# Side-chain swaps in a minibinder against a bacterial DUF1937 protein

The binder covers one face of a helix in a bacterial DUF1937 domain-containing protein, together with the loop leading into that helix, a second loop and the end of the chain. This surface combines small hydrophobic patches with charged side chains and exposed backbone.

Target sequence: MISKKIYLASPYSAINPAIREARHLSVCRKAGELMRAGYIVFSPIAHSHPIAEVCELPKDWEFWKKYDKTFIDWCDELWILMLPGWKTSKGVSAEVELAMALGKFIKHIPRG

Starting minibinder, 77 residues: SREEIKRMLAQLKRAEKNAEAMIRDYKAEIALIETYMEKHPGENEEEDEENLEEYYEELENAKIKLEDFREQIKELQ

A model of the two together, with the target as the first chain:
């Protein structure tokens, strides 16, 4: 069977860098769990956070949205990881809007 | 039945382990956030307190689940 391709959306942006790190750690743990379950997972945060930290790149949606759009188009489904802050996340809202426009199935998943 | 109880216990023990991991992870995340706030007093207090409130709420929910799973395991053993 062909493995389902998942775009794993999660909240990230915060002024406090410890919240960004906590959110990064949380999504990495969930992505690993889903990978063990046989899904092909792309997390924009697991991708962008380490690059942005090492290279001092912007951490906002406007800078990263072209990469996110590319992988949303690639995925079979967009799954929203419901970490603290997910309901008010502008990044998650924008990703959902794009996924809906591209006709992707959207699913909410709990942290654990 | 004995097989049904065995299946229920296996499921509950997996759920117990997952709840323990969630508690550990939330505590570590809260510690990261609070340590940063202690080192940078007065910065973004409202946003940080709102985020922390959600973290503490989820930590408490995980603790409640853990206690429930442990009680059910005790009753079946």

Binder helix 1 runs along the target helix, from P17 to R29, while helix 2 reaches the target loops around N16 and P84. Each trial makes several swaps in the current lead, initially the starting design. Structures and binding effects alike come from a prediction model, so they are plausible estimates rather than measurements.

## Trial 1

The swaps are D25Y, I33V, Y36F and N51D. Binder D25 forms a salt bridge with target R29, while I33, Y36 and N51 together cover target N16 through I19.

The set is predicted to weaken binding greatly, and the variant cannot be placed reliably. Losing the charge pair and shortening I33 may both contribute, although neither change is isolated.

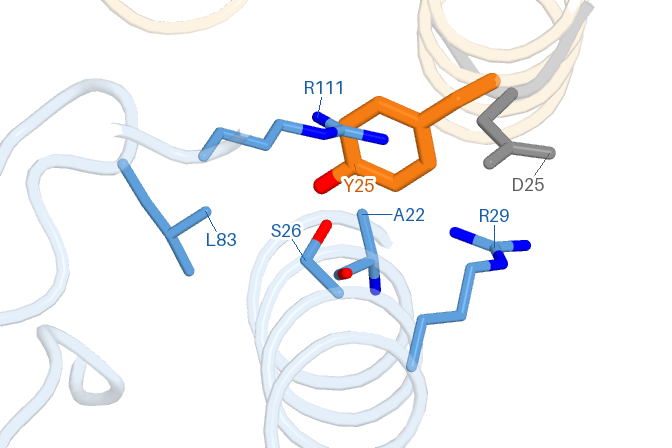
D25Y overlaid on the earlier pose, with the old side chain gray, the new one orange and target residues, including S26 and R29, blue. Dashes in these pictures mark polar contacts in a single prediction; some don't hold up in repeat predictions, and the text doesn't count them.

## Trial 2

This trial combines D25E, Y26I, E47K and D48E. Binder D25 pairs with target R29, and Y26 rests against target P84 and R111. Binder E47 hydrogen-bonds to the backbone of target I15, and D48 to target N16.

Predicted affinity is lower. E25 touches R29 without a salt bridge, I26 keeps only R111, K47 disengages, and E48 bonds to the N16 backbone. Lysine cannot accept a hydrogen bond as glutamate does, which may account for part of the loss.

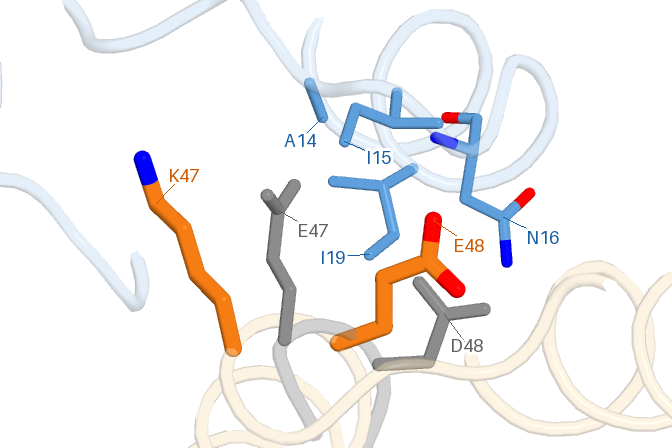
D48E and E47K beside target A14, I15, N16 and I19.

## Trial 3

Helix 1 receives E29I, L32D, Y36Q and M37Q. Binder E29 lies over target A22, hydrogen-bonds to S26 and pairs with R29 and R111. Binder Y36 covers target N16, P17 and A18, whereas L32 and M37 only graze the surface.

The calculation strongly disfavors the variant and finds no dependable binding arrangement. Isoleucine cannot reproduce the polar interactions of E29, and D32 may be repelled by nearby target E21.

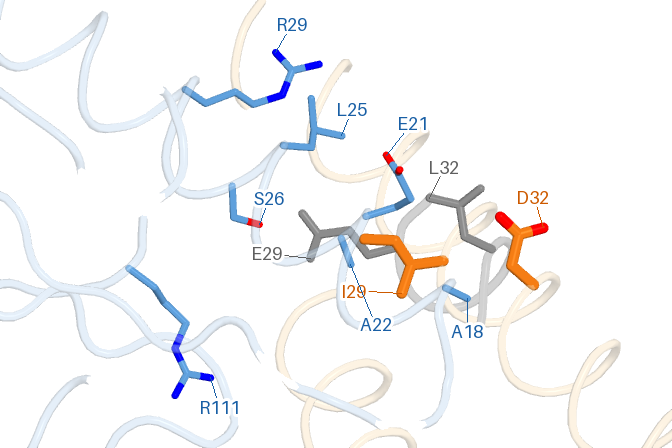
E29I and L32D with target E21, A22, S26, R29 and R111.

## Trial 4

Here the swaps are Y26L, E29Y, L32I and E54Y. Binder Y26 and E29 both meet target R111, and L32 skims the target helix. On helix 2, E54 touches target P84 and hydrogen-bonds to the G85 backbone.

This design comes out far behind in the prediction, with its position on the target unresolved. Replacing both glutamates with bulky, neutral rings plausibly removes polar anchors from both helices.

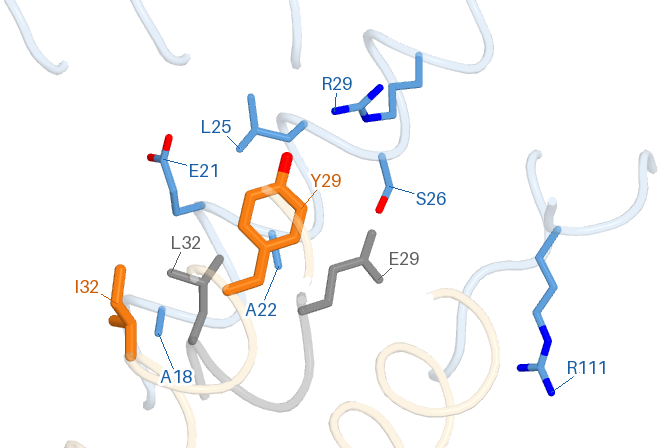
E29Y and L32I near target A22, L25, R29 and R111.

## Trial 5

Y26H, I33K, E47D and Y55K are introduced together. Both binder tyrosines contact target P84, I33 sits against target A18 and I19, and E47 bonds to the backbone of target I15.

The swaps are predicted to destabilize the complex severely, leaving no trustworthy contacts to inspect. A likely cost is the placement of charged lysines against nonpolar surfaces.

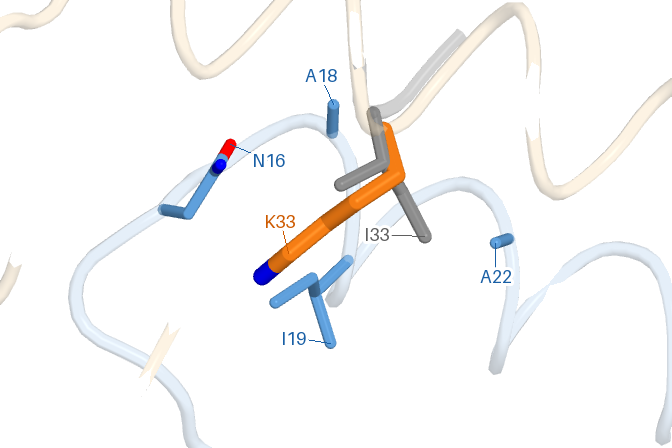
I33K superimposed on the earlier pose, with target N16, A18, I19 and A22.

## Trial 6

E29F is paired with A31K. Binder E29 engages target A22, S26, R29 and R111, while A31 has no lasting contact.

The pair is disfavored by the calculation. F29 lies against target A22 and L25 but gives up the hydrogen bond and salt bridges, and binder E54 loses its bond to target G85. Since K31 stays off the target, the result suggests that added hydrophobic contact does not repay the loss of an acid beside the arginines.

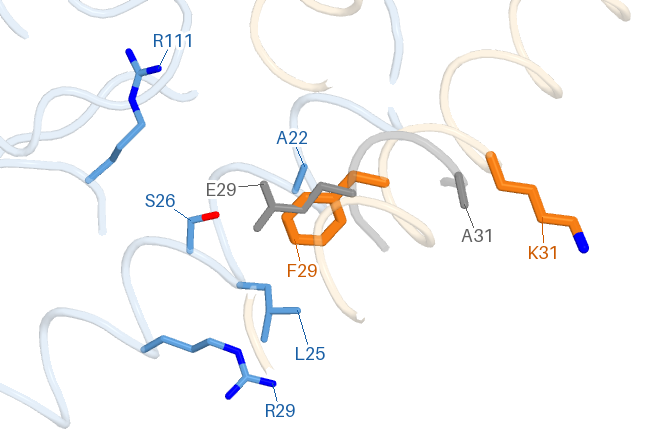
E29F and A31K, shown with target A22, L25, S26, R29 and R111.

## Trial 7

The swaps are A31K, T35N, D48N and E50K. Of these binder positions, only D48 consistently meets the target, hydrogen-bonding to N16.

Predicted affinity is much lower. N48 nevertheless keeps the bond, the other new residues stay clear, and the only contact lost is between binder E54 and target P84. The contacts do not explain so large a change. The added net positive charge may suit this arginine-bearing site poorly.

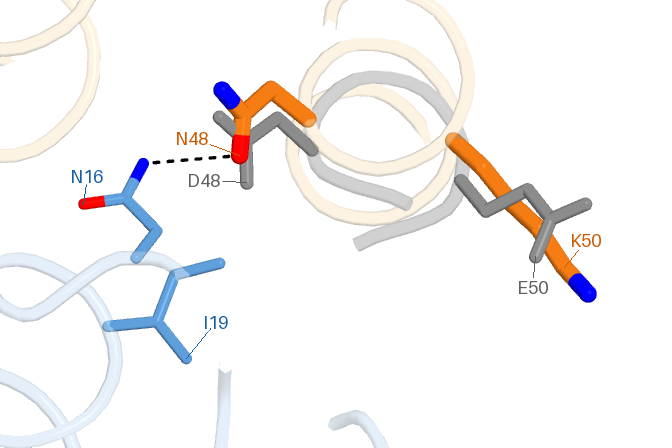
D48N and E50K with target N16 and I19.

## Trial 8

This trial tests A21Q, N44G, N51V and E58F. Binder A21 is off the interface, and loop residue N44 touches target I15. On helix 2, N51 lies against target I19 and E58 grazes target P84.

The combination is predicted to strengthen binding and becomes the current lead, carrying all four swaps forward. V51 meets I19 and F58 settles against P84, while G44 largely releases I15 and Q21 stays clear. Binder I33 gains a backbone hydrogen bond with target N16, and E47 reaches target A14, although some helix 1 contacts lapse, including the bond from E29 to target S26. Matching nonpolar side chains to isoleucine and proline is a plausible benefit, but no single swap can be credited.

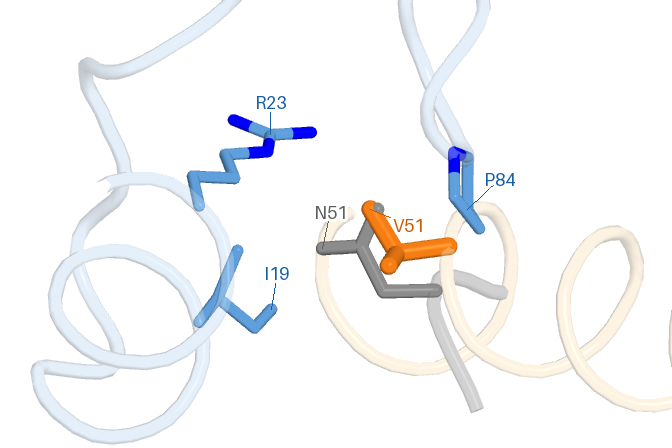
N51V beside target I19, R23 and P84.

## Trial 9

The current lead receives M22Y, Y26W, E29I and E43V. Binder M22 and Y26 touch target G112 and R111, respectively. Binder E29 pairs with R111, and E43 brushes target I15.

The variant falls far behind in the prediction and has no well-defined placement. Larger rings may crowd the end of the target chain, while I29 cannot balance the charge of R111.

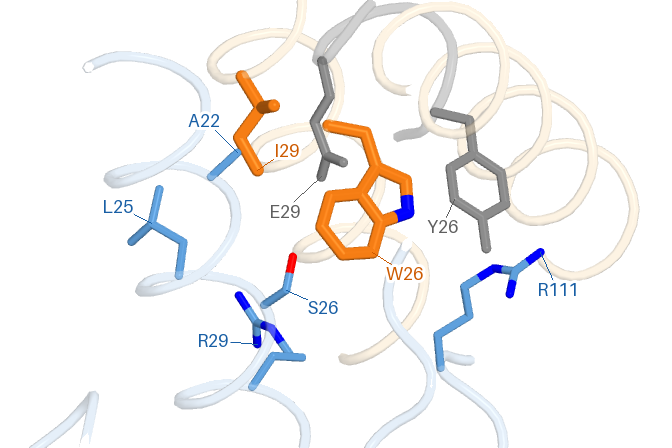
E29I and Y26W near target A22, S26, R29 and R111.

## Trial 10

E29R, L32Y, M37F and E47K are combined. Binder E29 forms its salt bridge with target R111, and E47 engages target A14 and I15. Binder L32 and M37 make only glancing contact with target A18 and N16.

Binding is predicted to weaken sharply, and no reliable arrangement emerges. Reversing the charge at binder position 29 probably turns attraction to R111 into repulsion, with E47K possibly adding to the cost.

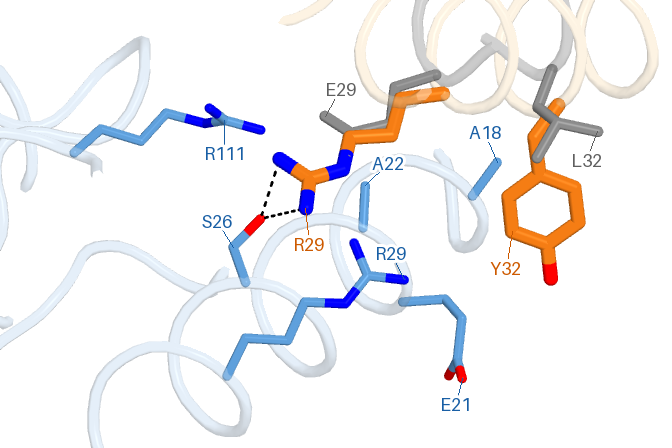
E29R and L32Y with target A18, E21, R29 and R111.

## Trial 11

The swaps are Y36H and E47K. Binder Y36 lies over target N16 and P17, while E47 touches target A14 and bonds to the I15 backbone.

The calculation disfavors this pair. H36 keeps the tyrosine's contacts, adds target A18 and hydrogen-bonds to N16. However, K47 leaves the target and binder D48 loses its own bond to N16. Disrupting the acidic grip on this loop may outweigh what histidine adds.

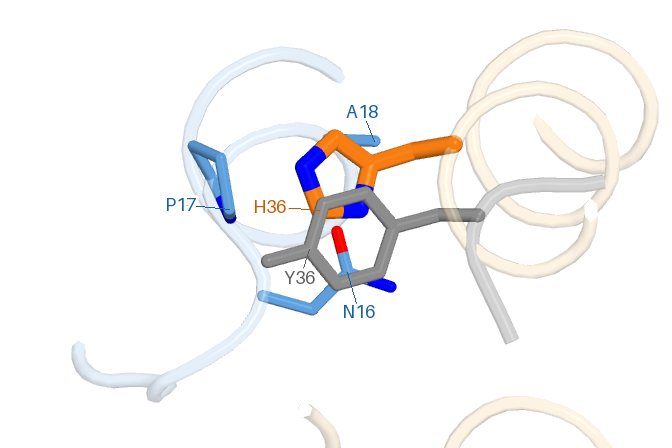
Y36H next to target N16, P17 and A18.

## Trial 12

This variant carries Y26E, I33N, D48S and Y55V. Binder Y26 touches target R111, and Y55 touches target P84. Binder I33 and D48 both bond to target N16, with I33 also covering A18 and I19.

Predicted affinity is far lower. E26 forms a salt bridge with R111, N33 and S48 bond to N16, and V55 still reaches P84, but position 33 no longer covers A18 and I19. The new charge pair apparently cannot compensate for reduced hydrophobic packing.

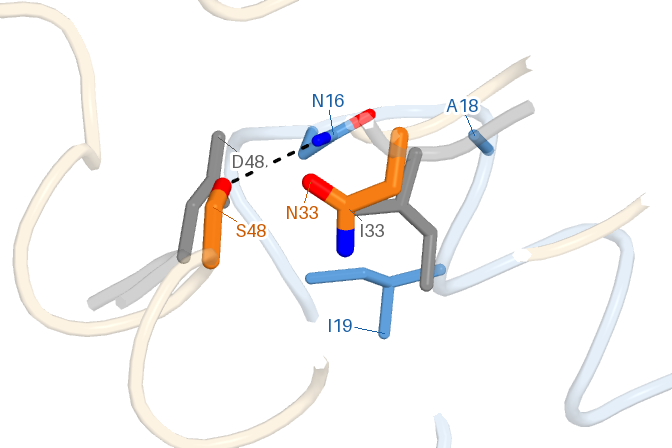
I33N and D48S beside target N16, A18 and I19.

## Trial 13

Helix 2 receives Y55F and F58M. In the current lead, both aromatic rings rest against target P84.

These swaps are predicted to destabilize the complex greatly. Both new residues retain P84, with F55 adding target A22 and M58 adding target R111. That arginine loses binder Y26 and E29 and pairs with E54 instead, while E29 turns to target R29. This rearrangement may be the cost, though the roles of the missing hydroxyl and the missing ring cannot be separated.

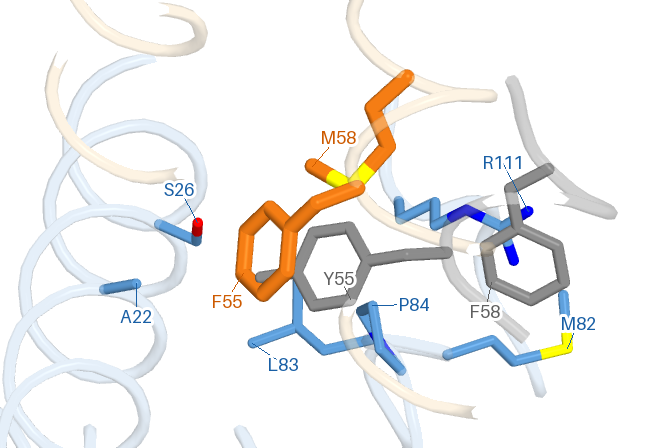
Y55F and F58M with target A22, L83, P84 and R111.

## Trial 14

The swaps are D25Q, L32Y, E47F and V51L. Binder D25 and L32 contact the target only marginally. Binder E47 bonds to the backbone of target I15, and V51 sits against target I19.

The set is heavily disfavored by the calculation, and its binding geometry is uncertain. Phenylalanine cannot supply the hydrogen bond, and leucine may fit less well than valine beside I19.

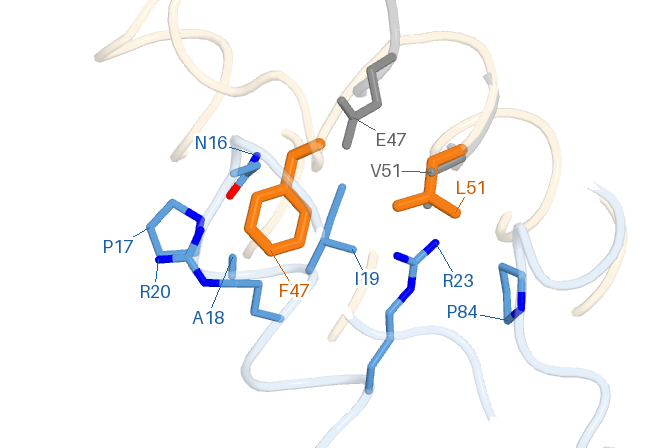
V51L and E47F overlaid on the earlier pose, with target N16, I19, R23 and P84.

## Trial 15

M22G and L32K both alter helix 1. Binder M22 touches the target's terminal G112, while L32 only brushes target A18.

The design comes out ahead in the prediction, and both swaps pass into the current lead. K32 forms a salt bridge with target E21, whereas G22 makes no sustained contact. The new charge pair is the likelier source of the gain, although the swaps are not tested separately. The G112 contact appears dispensable.

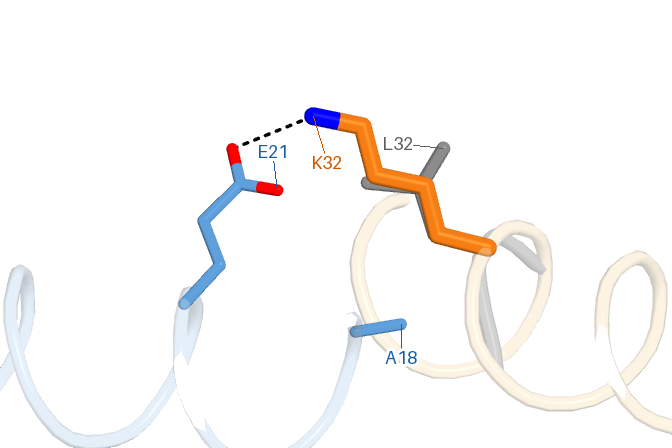
L32K beside target A18 and E21.

## Trial 16

This trial combines E29D, K32R, V51I and K65N. Binder E29 and K32 pair with target R111 and E21, respectively. Binder V51 touches target I19, and K65 skims target G112.

The changes are predicted to weaken binding. D29 and I51 keep their partners and N65 is free of the target, but R32 does not bridge to E21. Binder E47 loses its bond to target I15, and D48 shifts to the backbone of target N16. Even with a regained bridge from binder D25 to target R29, similar chemistry seems insufficient when side-chain length and shape change.

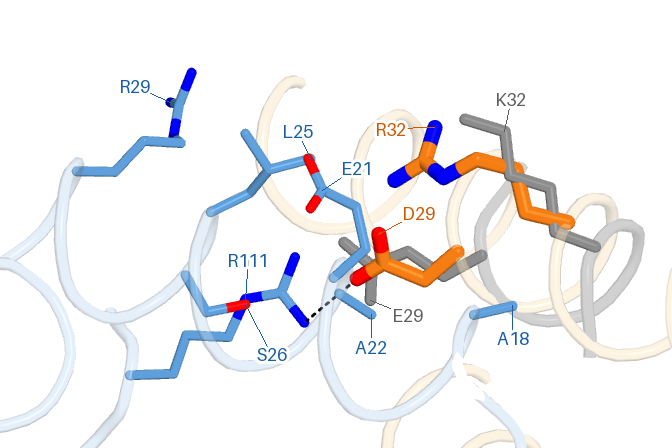
E29D and K32R near target A18, E21, A22 and R111.

## Trial 17

E47V is paired with K65W. Binder E47 hydrogen-bonds to the backbone of target I15, and K65 lies at the edge of target G112.

Predicted affinity is lower, so the current lead stands. Neither new side chain holds a target contact, and binder D48 leaves target N16 for the I15 backbone. E47 may therefore help to position its neighbor as well as supplying its own bond.

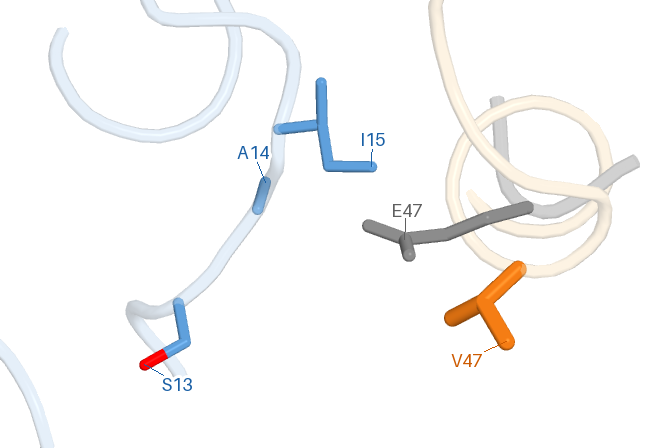
E47V with target S13, A14 and I15.

## What the target wants from a binder

The best design overall comes from trial 15 and carries A21Q, M22G, L32K, N44G, N51V and E58F. Its predicted affinity is much higher than that of the starting design, and its interface is modelled with confidence.

Final sequence: SREEIKRMLAQLKRAEKNAEQGIRDYKAEIAKIETYMEKHPGEGEEEDEEVLEEYYEFLENAKIKLEDFREQIKELQ

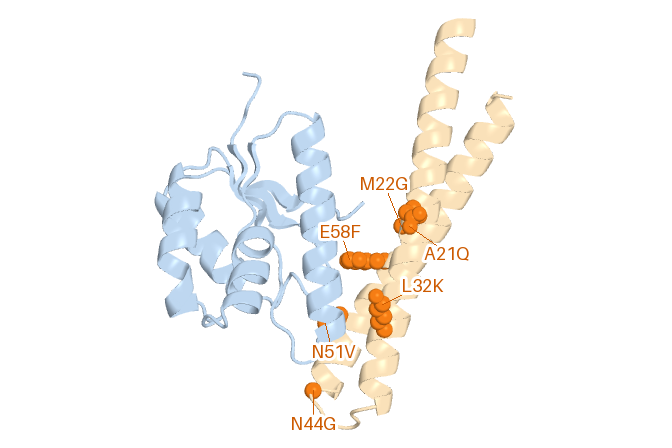
The whole final complex, with the target pale blue, the binder pale orange and side chains that differ from the start as orange spheres.

The predictions favor a nonpolar center, with binder I33 and a compact V51 over the target's A18 and I19 patch. Aromatic rings flank it: binder Y36 on target N16 and P17, Y55 and F58 around target P84, and Y26 against target R111. Polar anchors complete the fit. Binder E29 pairs with target R111 and K32 with target E21, while the acids E47, D48 and E54 hydrogen-bond to target I15, N16 and G85, respectively.

The calculation disfavors designs that remove the acid at binder position 29, 47 or 48, put a polar residue at 33, or replace the flanking aromatics. Positive charge appears useful where it has a partner, as at 32, but is not favored when added broadly. Because every trial changes several residues, these preferences remain inferences from combined swaps.